# Mutating a minibinder against a Cellulomonas thioesterase

The target is 4-hydroxybenzoyl-CoA thioesterase from Cellulomonas.

Target sequence: MNRYLRLLLVWLRARRSSHTPSAPTPGSPLGEYRTTLRVMPNDLDLLRHVNNGSYLTLLDIGRVDMTLRSGAQSALDARGWFPVVVGESIRFRRSMTLWERFTIVTRVLGWDERVIYLDQRFERTGRDGAVEVVAEAWVVARFLARSGGTVPSPEVAELFGLDPVSPPLPEAVVTWSRALDLAHRAV

Starting binder sequence: SFYNEDKYELVDDLVYDEDTDDYLVSFELIDRKTGEVVSMLYHIVPKDEVNDFLKKVYDYVRRNQ

Co-folded model of the target and the binder:
């Protein structure tokens, strides 16, 4: 029940976003999906910086946007498949302030049998017009079926138009996953 | 937070979910000089695995700072 409520809230927030991604992701579904938003008042903490928990919610919006724009959402809904985040790692480089426009860049890195790895980052255009990275994240997700159980990652990949064989994962991601036992941990 | 170097402190927080028998485990890595959070980890971990997971995160962060 709690898990379904969190997913519903992510879906409701993604549907309420007033911002449409400005450019299609070129090429393969393994390419980058770009979601442009503005910092809103309810994203801020009392110190007028984006709340750390708000970054998690904003990352969710980016992933939902990727799923919608990939065309996979209707096939997932038909099967009763839905994503659950197993873990996230976020590194903060800069803070964002009210009304700043930023872009969430989302890309699938690869998968093993049980989990899918994503790279996400927050970018903004600085005062000189240069792109600045505000924060970087790795996300580990799996898909569950409403009928029960974990959906094998290759089957999910096929719905996203991907080869069921994963591309090689970056070495740093493999090291991270192994250190925390992310691929084999039961959730 | 015993393993953080002279620069950083690692702070954990656990929230138990009775419906799933899981912990929501979050970590914040804090710059001691500025008090700013420089990274965050967020994981859902079964109750019977949470102590082992905490150990693994502390070991991982110590080795990769």
């Amino acid at each position: 029940m709690n898990r379904y409520l969190r997913l519903l809230l992510v879906w409701l927030r993604a549907r309420r976003s007033s911002h449409t991604p400005s450019a299609p992701t070129p090429g393969s579904p393994l390419g980058e999906y770009r979601t442009t938003l503005r910092v809103m008042p309810n994203d801020l903490d009392l110190l007028r910086h984006v709340n750390n928990g708000s970054y998690l919610t904003l990352l969710d919006i980016g992933r939902v946007d990727m799923t919608l724009r990939s065309g996979a959402q209707s096939a997932l809904d038909a099967r009763g498949w839905f994503p659950v985040v197993v873990g996230e790692s976020i590194r903060f480089r800069r803070s964002m302030t009210l009304w700043e426009r930023f872009t969430i860049v989302t890309r699938v890195l690869g998968w093993d049998e049980r989990v899918i790895y994503l790279d996400q980052r927050f970018e903004r255009t600085g005062r000189d017009g240069a792109v600045e990275v505000v924060a970087e994240a790795w996300v580990v997700a799996r898909f569950l079926a409403r009928s029960g159980g974990t959906v094998p990652s290759p089957e999910v990949a096929e719905l996203f138009g991907l080869d069921p064989v994963s591309p090689p994962l970056p070495e740093a991601v493999v090291t991270w996953s192994r250190a925390l036992d992310l691929a084999h941990r039961a959730v | 937070s015993f393993y953080n170097e002279d620069k950083y402190e690692l702070v954990d927080d656990l929230v138990y979910d009775e419906d799933t028998d899981d912990y929501l485990v979050s970590f914040e890595l804090i710059d001691r000089k500025t008090g700013e959070v420089v990274s965050m980890l967020y994981h859902i971990v079964p109750k019977d695995e949470v102590n082992d997971f905490l150990k693994k995160v502390y070991d991982y962060v110590r080795r990769n700072q």

All structures and all gains or losses in binding described here are computed predictions, unconfirmed by experiment.

## D17Y/S39M

Problem: With the starting binder as the reference, how does D17Y/S39M fare?

Solution: The mutant is inferior by the score. In the reference, Asp17 on the first strand grazes the target's Asn2, and Ser39 on the third strand rests against its Arg91. The mutant cannot be placed reliably, and either larger side chain could be responsible.

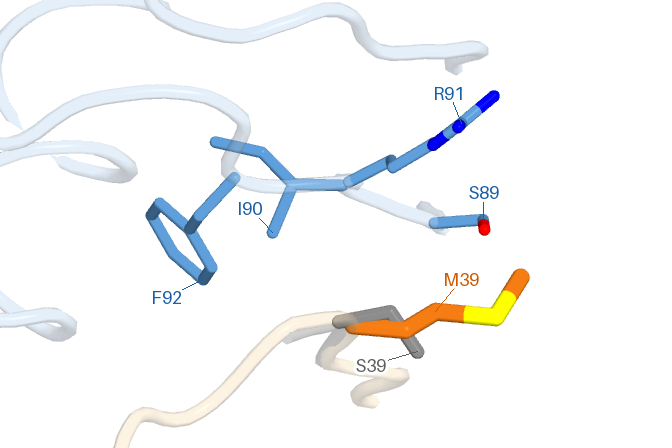
S39M near target residues Ser89 to Phe92, with the old side chain gray, the new one orange and the target's residues blue. Dashes in these pictures mark polar contacts in a single prediction; some don't hold up in repeat predictions, and the text doesn't count them.

## I44Y/F53I

Problem: What follows from I44Y in the third strand and F53I in the second helix?

Solution: By the score, the pair is inferior. Ile44 lightly touches the target's Val85 and Val86, while Phe53 lies against its Leu180 and Arg185. The mutant's position is uncertain, so crowding at 44 and lost packing at 53 are only possibilities.

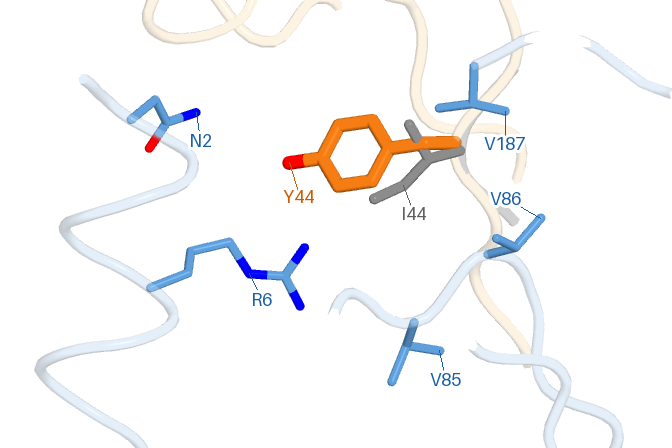
I44Y, overlaid on the reference pose, near the target's Val85 and Val86.

## M40S/I44L

Problem: How does the third strand respond to M40S/I44L?

Solution: The score rates this mutant inferior. Met40 packs against the target's Asn52, Leu56 and Phe92, and its backbone hydrogen-bonds to the target's Ile90. No dependable pose emerges. Serine is probably too short to replace that packing, though Leu44 may share the blame.

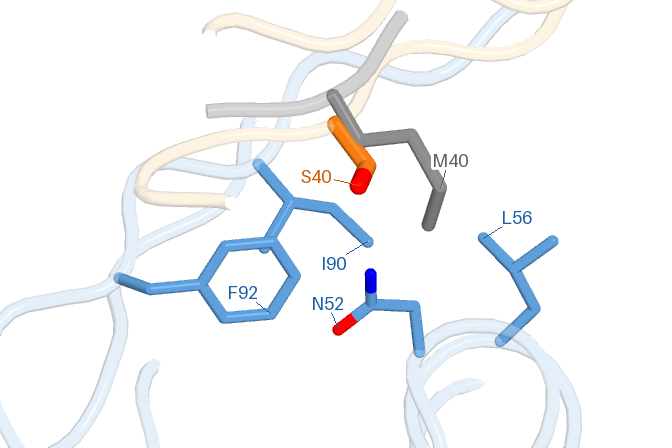
M40S, overlaid on the reference pose, with the target's Asn52, Leu56, Ile90 and Phe92.

## D17I

Problem: What does the single mutation D17I do?

Solution: It is inferior by the score. Asp17 only brushes the target's Asn2, yet with a hydrophobic residue there the binder has no convincing placement. So faint a contact does not explain the result.

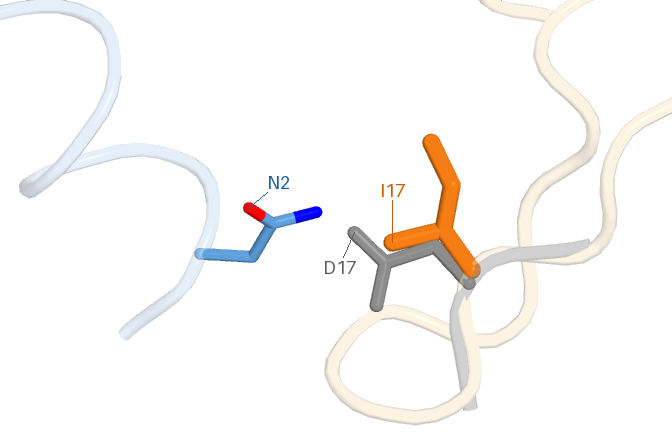
D17I, overlaid on the reference pose, beside the target's Asn2.

## S39L

Problem: How does S39L compare with the reference?

Solution: S39L is superior by the score and becomes the reference. Like serine, leucine sits against the target's Arg91, but it probably covers more of the arginine's hydrocarbon stem. The binder's Val37 also gains contact with the target's Asn52.

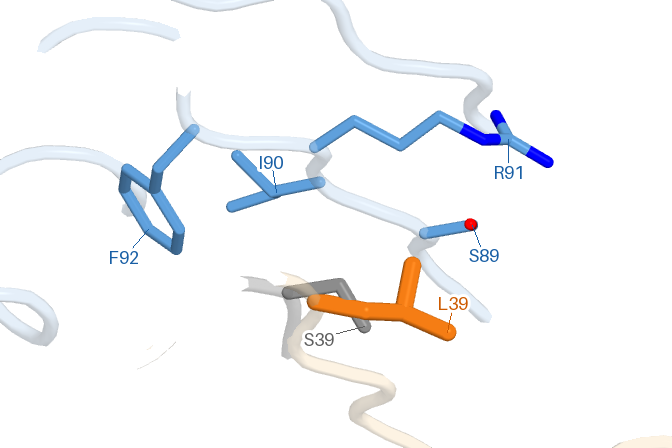
S39L beside the target's Ser89, Ile90, Arg91 and Phe92.

## V57I

Problem: What comes of V57I in the second helix?

Solution: The two designs are about level by the score, so Val57 stays. Both side chains pack against the target's Leu180, and the extra methyl group finds no new partner.

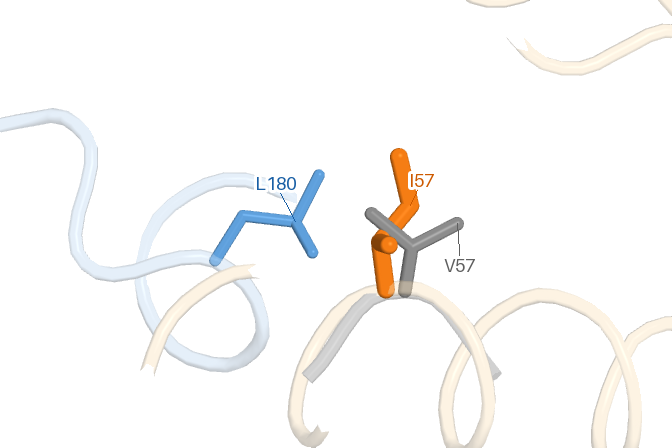
V57I next to the target's Leu180.

## M40V

Problem: What is the effect of M40V?

Solution: Valine proves inferior by the score. It keeps methionine's contacts with the target's Asn52 and Phe92 and the backbone bond to Ile90, but the binder's Val37 loses touch with Asn52. The shorter, branched side chain may fill this space less well.

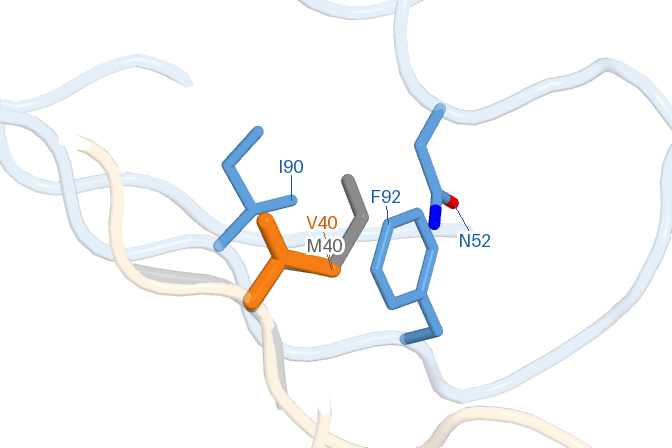
M40V with the target's Asn52, Ile90 and Phe92.

## V38Y/L39S

Problem: How do the neighboring mutations V38Y/L39S fare?

Solution: They are far inferior by the score. In the reference, Val38 makes a backbone hydrogen bond with the target's Phe92, and Leu39 covers its Arg91. The mutant has no trustworthy pose. Since the starting binder docks with Ser39, the bulky Tyr38 plausibly adds to the cost of losing leucine.

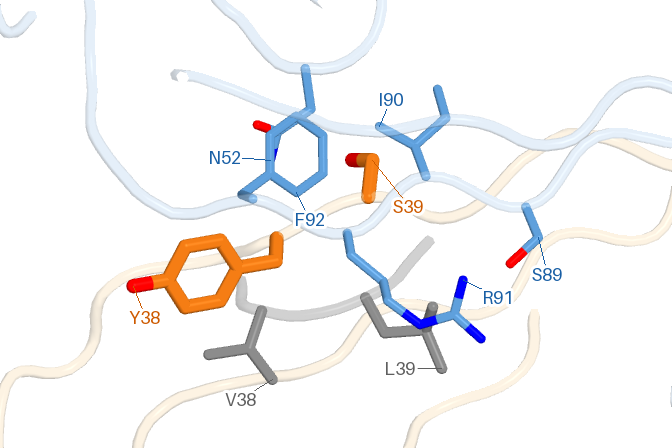
V38Y/L39S, overlaid on the reference pose, near the target's Arg91 and Phe92.

## H43K/F53H

Problem: What happens with H43K in the third strand and F53H in the second helix?

Solution: This mutant is superior by the score, and both mutations carry forward. His43 packs against the target's Gly87 and Leu182. Lys43 keeps the Leu182 contact and hydrogen-bonds to the backbone of the target's Leu180 and Asp181, where carbonyls at a helix end should suit its positive charge. His53 gives up phenylalanine's contact with the target's Arg185 and just reaches Leu180.

The binder also shifts. Its Lys56 meets the target's Asp181 and leaves the like-charged Arg185, while its Glu49 loses a salt bridge to Arg185 and its Val37 parts from the target's Asn52. Neither mutation can be credited alone.

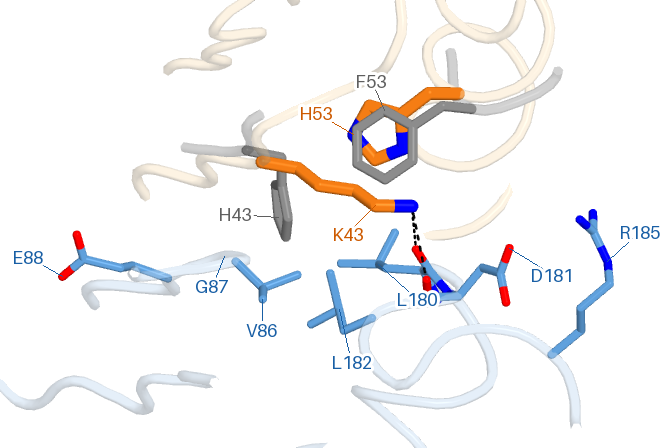
H43K/F53H near the target's Leu180, Asp181, Leu182 and Arg185.

## V57I with Lys43 and His53

Problem: How does V57I behave in this reference?

Solution: Here it is inferior by the score. Valine and isoleucine both make only slight contact with the target's Leu180. The binder's Val37 and His53 gain packing against the target's Asn52 and Leu180 respectively, so the contacts leave the decline unexplained.

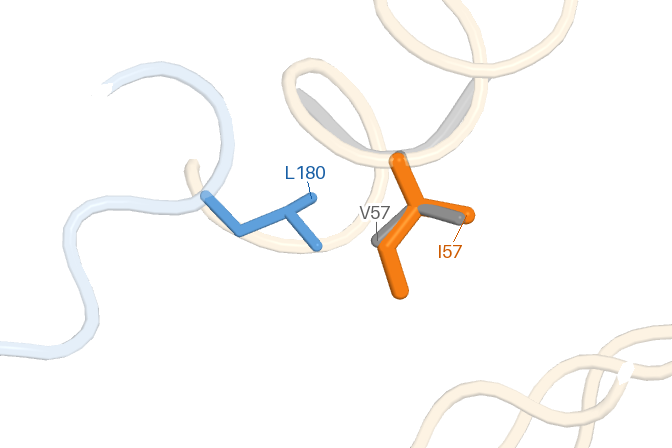
V57I beside the target's Leu180.

## L39I

Problem: What does exchanging leucine for its isomer, L39I, do?

Solution: The score marks it as far inferior. Leu39 lies against the target's Arg91, whereas the Ile39 mutant cannot be docked with confidence. Branching next to the backbone may fit poorly here, which suggests that shape matters as well as hydrophobicity.

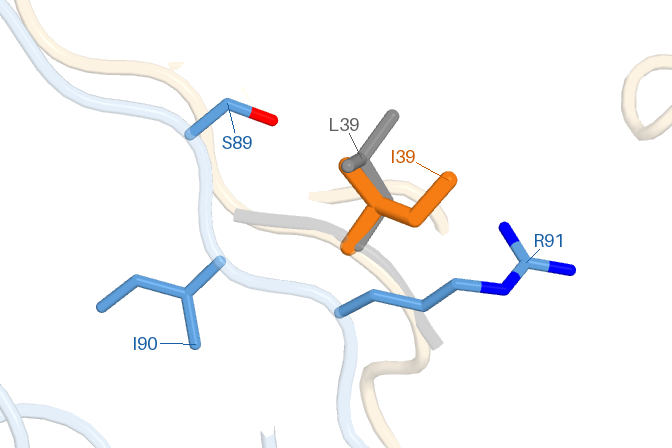
L39I with the target's Ser89, Ile90 and Arg91.

## M40F/R63K

Problem: How does M40F fare together with R63K in the second helix?

Solution: The combination is inferior by the score. Phe40 keeps the backbone bond to the target's Ile90 and the packing on Asn52 and Phe92, but trades packing on Ile90 for Leu56. Lys63 loses arginine's faint contact with the target's Ala179, and the binder's Tyr42 gains a hydrogen bond to the target's Glu88. A rigid ring may fit less well than methionine, though the two mutations are not separated.

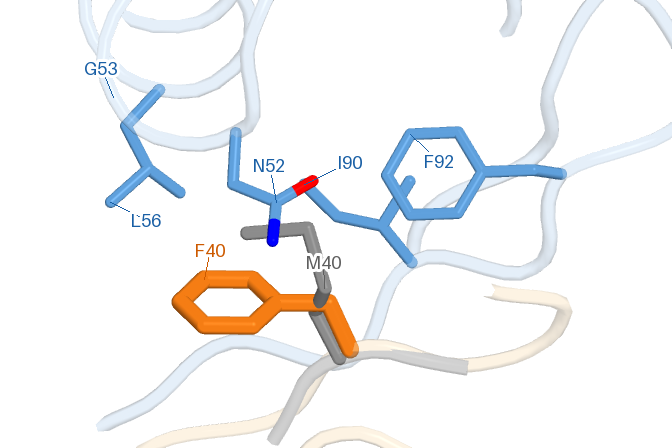
M40F among the target's Asn52, Leu56, Ile90 and Phe92.

## L24D/Y42R

Problem: What results from L24D in the second strand and Y42R in the third?

Solution: Superior by the score, this mutant becomes the reference. Tyr42 packs against the target's Leu56 and Glu88. Arg42 gives up Leu56 but keeps the packing and backbone bond with Glu88 and adds a salt bridge to it. That pairing plausibly outweighs repulsion from the target's nearby Arg6. Position 24 has no lasting target contact in either design, although an indirect contribution is possible.

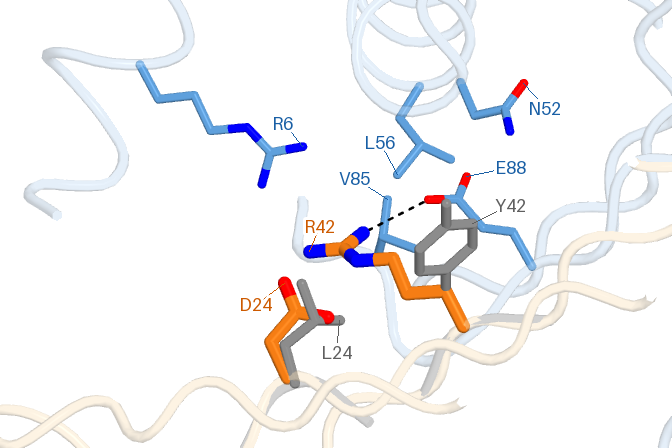
L24D/Y42R with the target's Arg6, Leu56 and Glu88.

## N51D

Problem: What does N51D do in the second helix?

Solution: The score is essentially unchanged, and Asn51 is retained. Neither residue keeps contact with the target, so the added charge has no evident partner there.

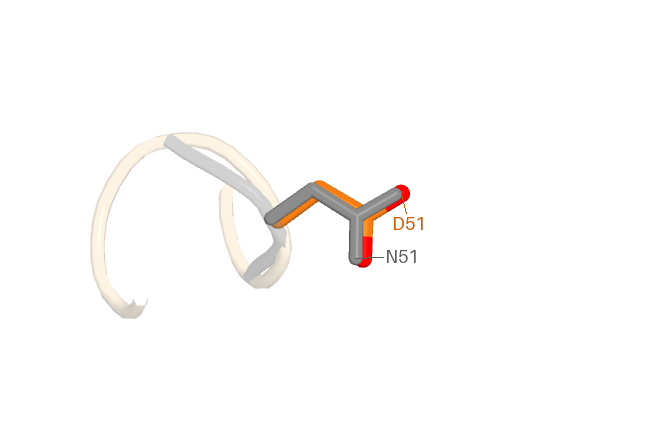
N51D, with no target residue near enough to be shown.

## E28M/M40E

Problem: How does swapping two strand residues, E28M/M40E, turn out?

Solution: The swap is inferior by the score. Glu28 hydrogen-bonds to the target's Asn52, which Met28 merely grazes. Glu40 keeps its contacts with the target's Ile90 and Phe92 but loses methionine's with Asn52 and Leu56. A charge probably suits this largely hydrophobic patch poorly, though either mutation may cost something. A new salt bridge from the binder's Asp22 to the target's Arg185 does not compensate.

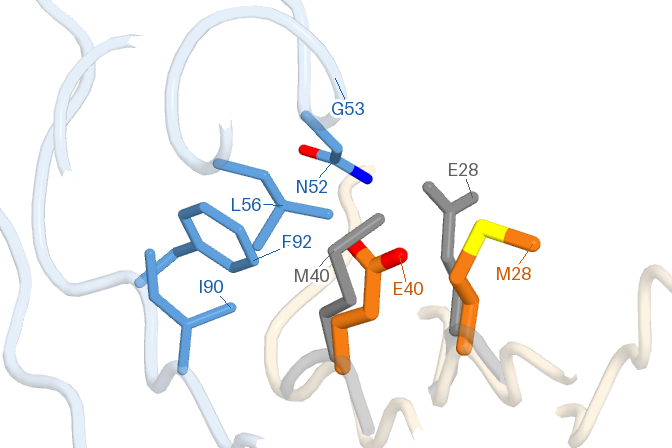
E28M/M40E near the target's Asn52, Leu56, Ile90 and Phe92.

## Y3D/S26I

Problem: What is the effect of Y3D in the first helix and S26I in the second strand?

Solution: By the score the mutant is superior, and it takes over as the reference. Ser26 has no steady target contact, while Ile26 just reaches the target's Leu56, perhaps extending the hydrophobic patch around the binder's Met40. Position 3 stays clear of the interface. One light contact is thin evidence, so the cause remains uncertain.

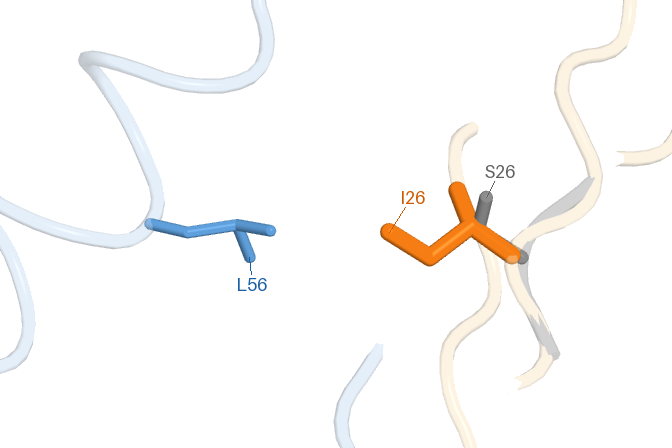
S26I next to the target's Leu56.

## E5T/R32K

Problem: How does E5T in the first helix fare with R32K in a loop?

Solution: Mutant and reference are comparable by the score, and neither mutation is kept. Neither position holds a contact with the target, before or after.

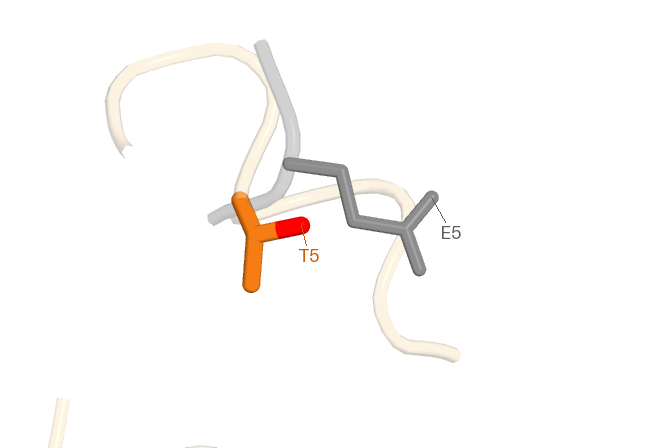
E5T, with no target residue within drawing range.

## E36D/K43H

Problem: What happens when the loop mutation E36D accompanies K43H?

Solution: The result is inferior by the score. His43 still touches the target's Leu182 but loses lysine's hydrogen bonds to the Leu180 and Asp181 backbone, and the binder's Lys56 leaves Asp181. The binder's Glu49 and Val57 regain the target's Arg185 and Leu180 respectively, without making up the difference. As position 36 has no steady target contact, losing Lys43 is the likelier cause.

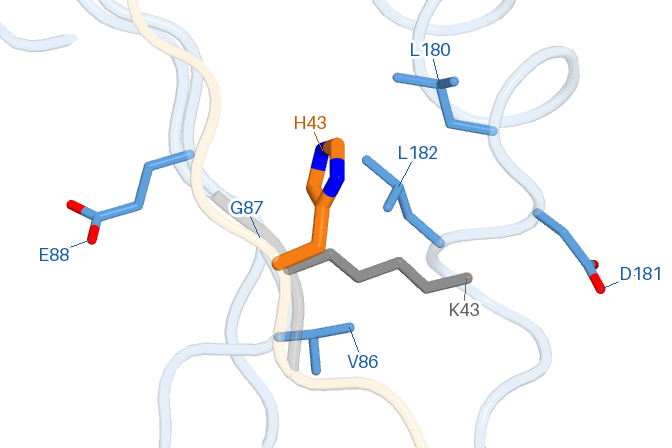
K43H near the target's Leu180, Asp181 and Leu182.

## What the target wants from a binder

The best design carries Y3D/L24D/S26I/S39L/Y42R/H43K/F53H. It is far superior to the starting binder by the score, and its interface is predicted with confidence.

Final binder sequence: SFDNEDKYELVDDLVYDEDTDDYDVIFELIDRKTGEVVLMLRKIVPKDEVNDHLKKVYDYVRRNQ

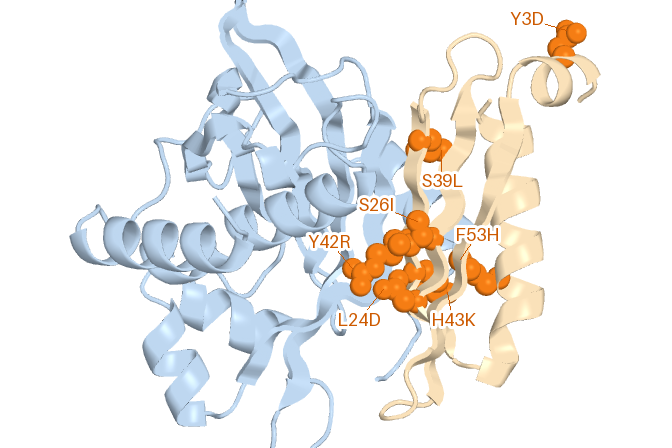
The final complex, with the target pale blue, the binder pale orange and the side chains that differ from the start as orange spheres.

The predictions favor a binder strand that pairs with the target's strand from Val85 to Phe92. The backbones of binder residues 38, 40, 42 and 44 bond to the target's Phe92, Ile90, Glu88 and Val86, respectively.

Along that strand, they favor leucine at 39, near the target's Arg91, and flexible, hydrophobic methionine at 40, against its Asn52, Leu56, Ile90 and Phe92. Long, positive side chains appear to suit the next sites: Arg42 for the target's Glu88, and Lys43 for the backbone of its Leu180 and Asp181, although neither is tested alone.

Around this core, the binder's Glu28 hydrogen-bonds to the target's Asn52, its Lys56 forms a salt bridge with Asp181, and its Tyr60 lies against the target helix at Trp176, Ala179 and Leu180.

The predictions disfavor isoleucine at binder positions 17 and 39 and valine at 40, and isoleucine at 57 offers nothing. Less certainly, because they come paired with other mutations, they argue against tyrosine at 38, histidine at 43, and serine, phenylalanine or glutamate at 40.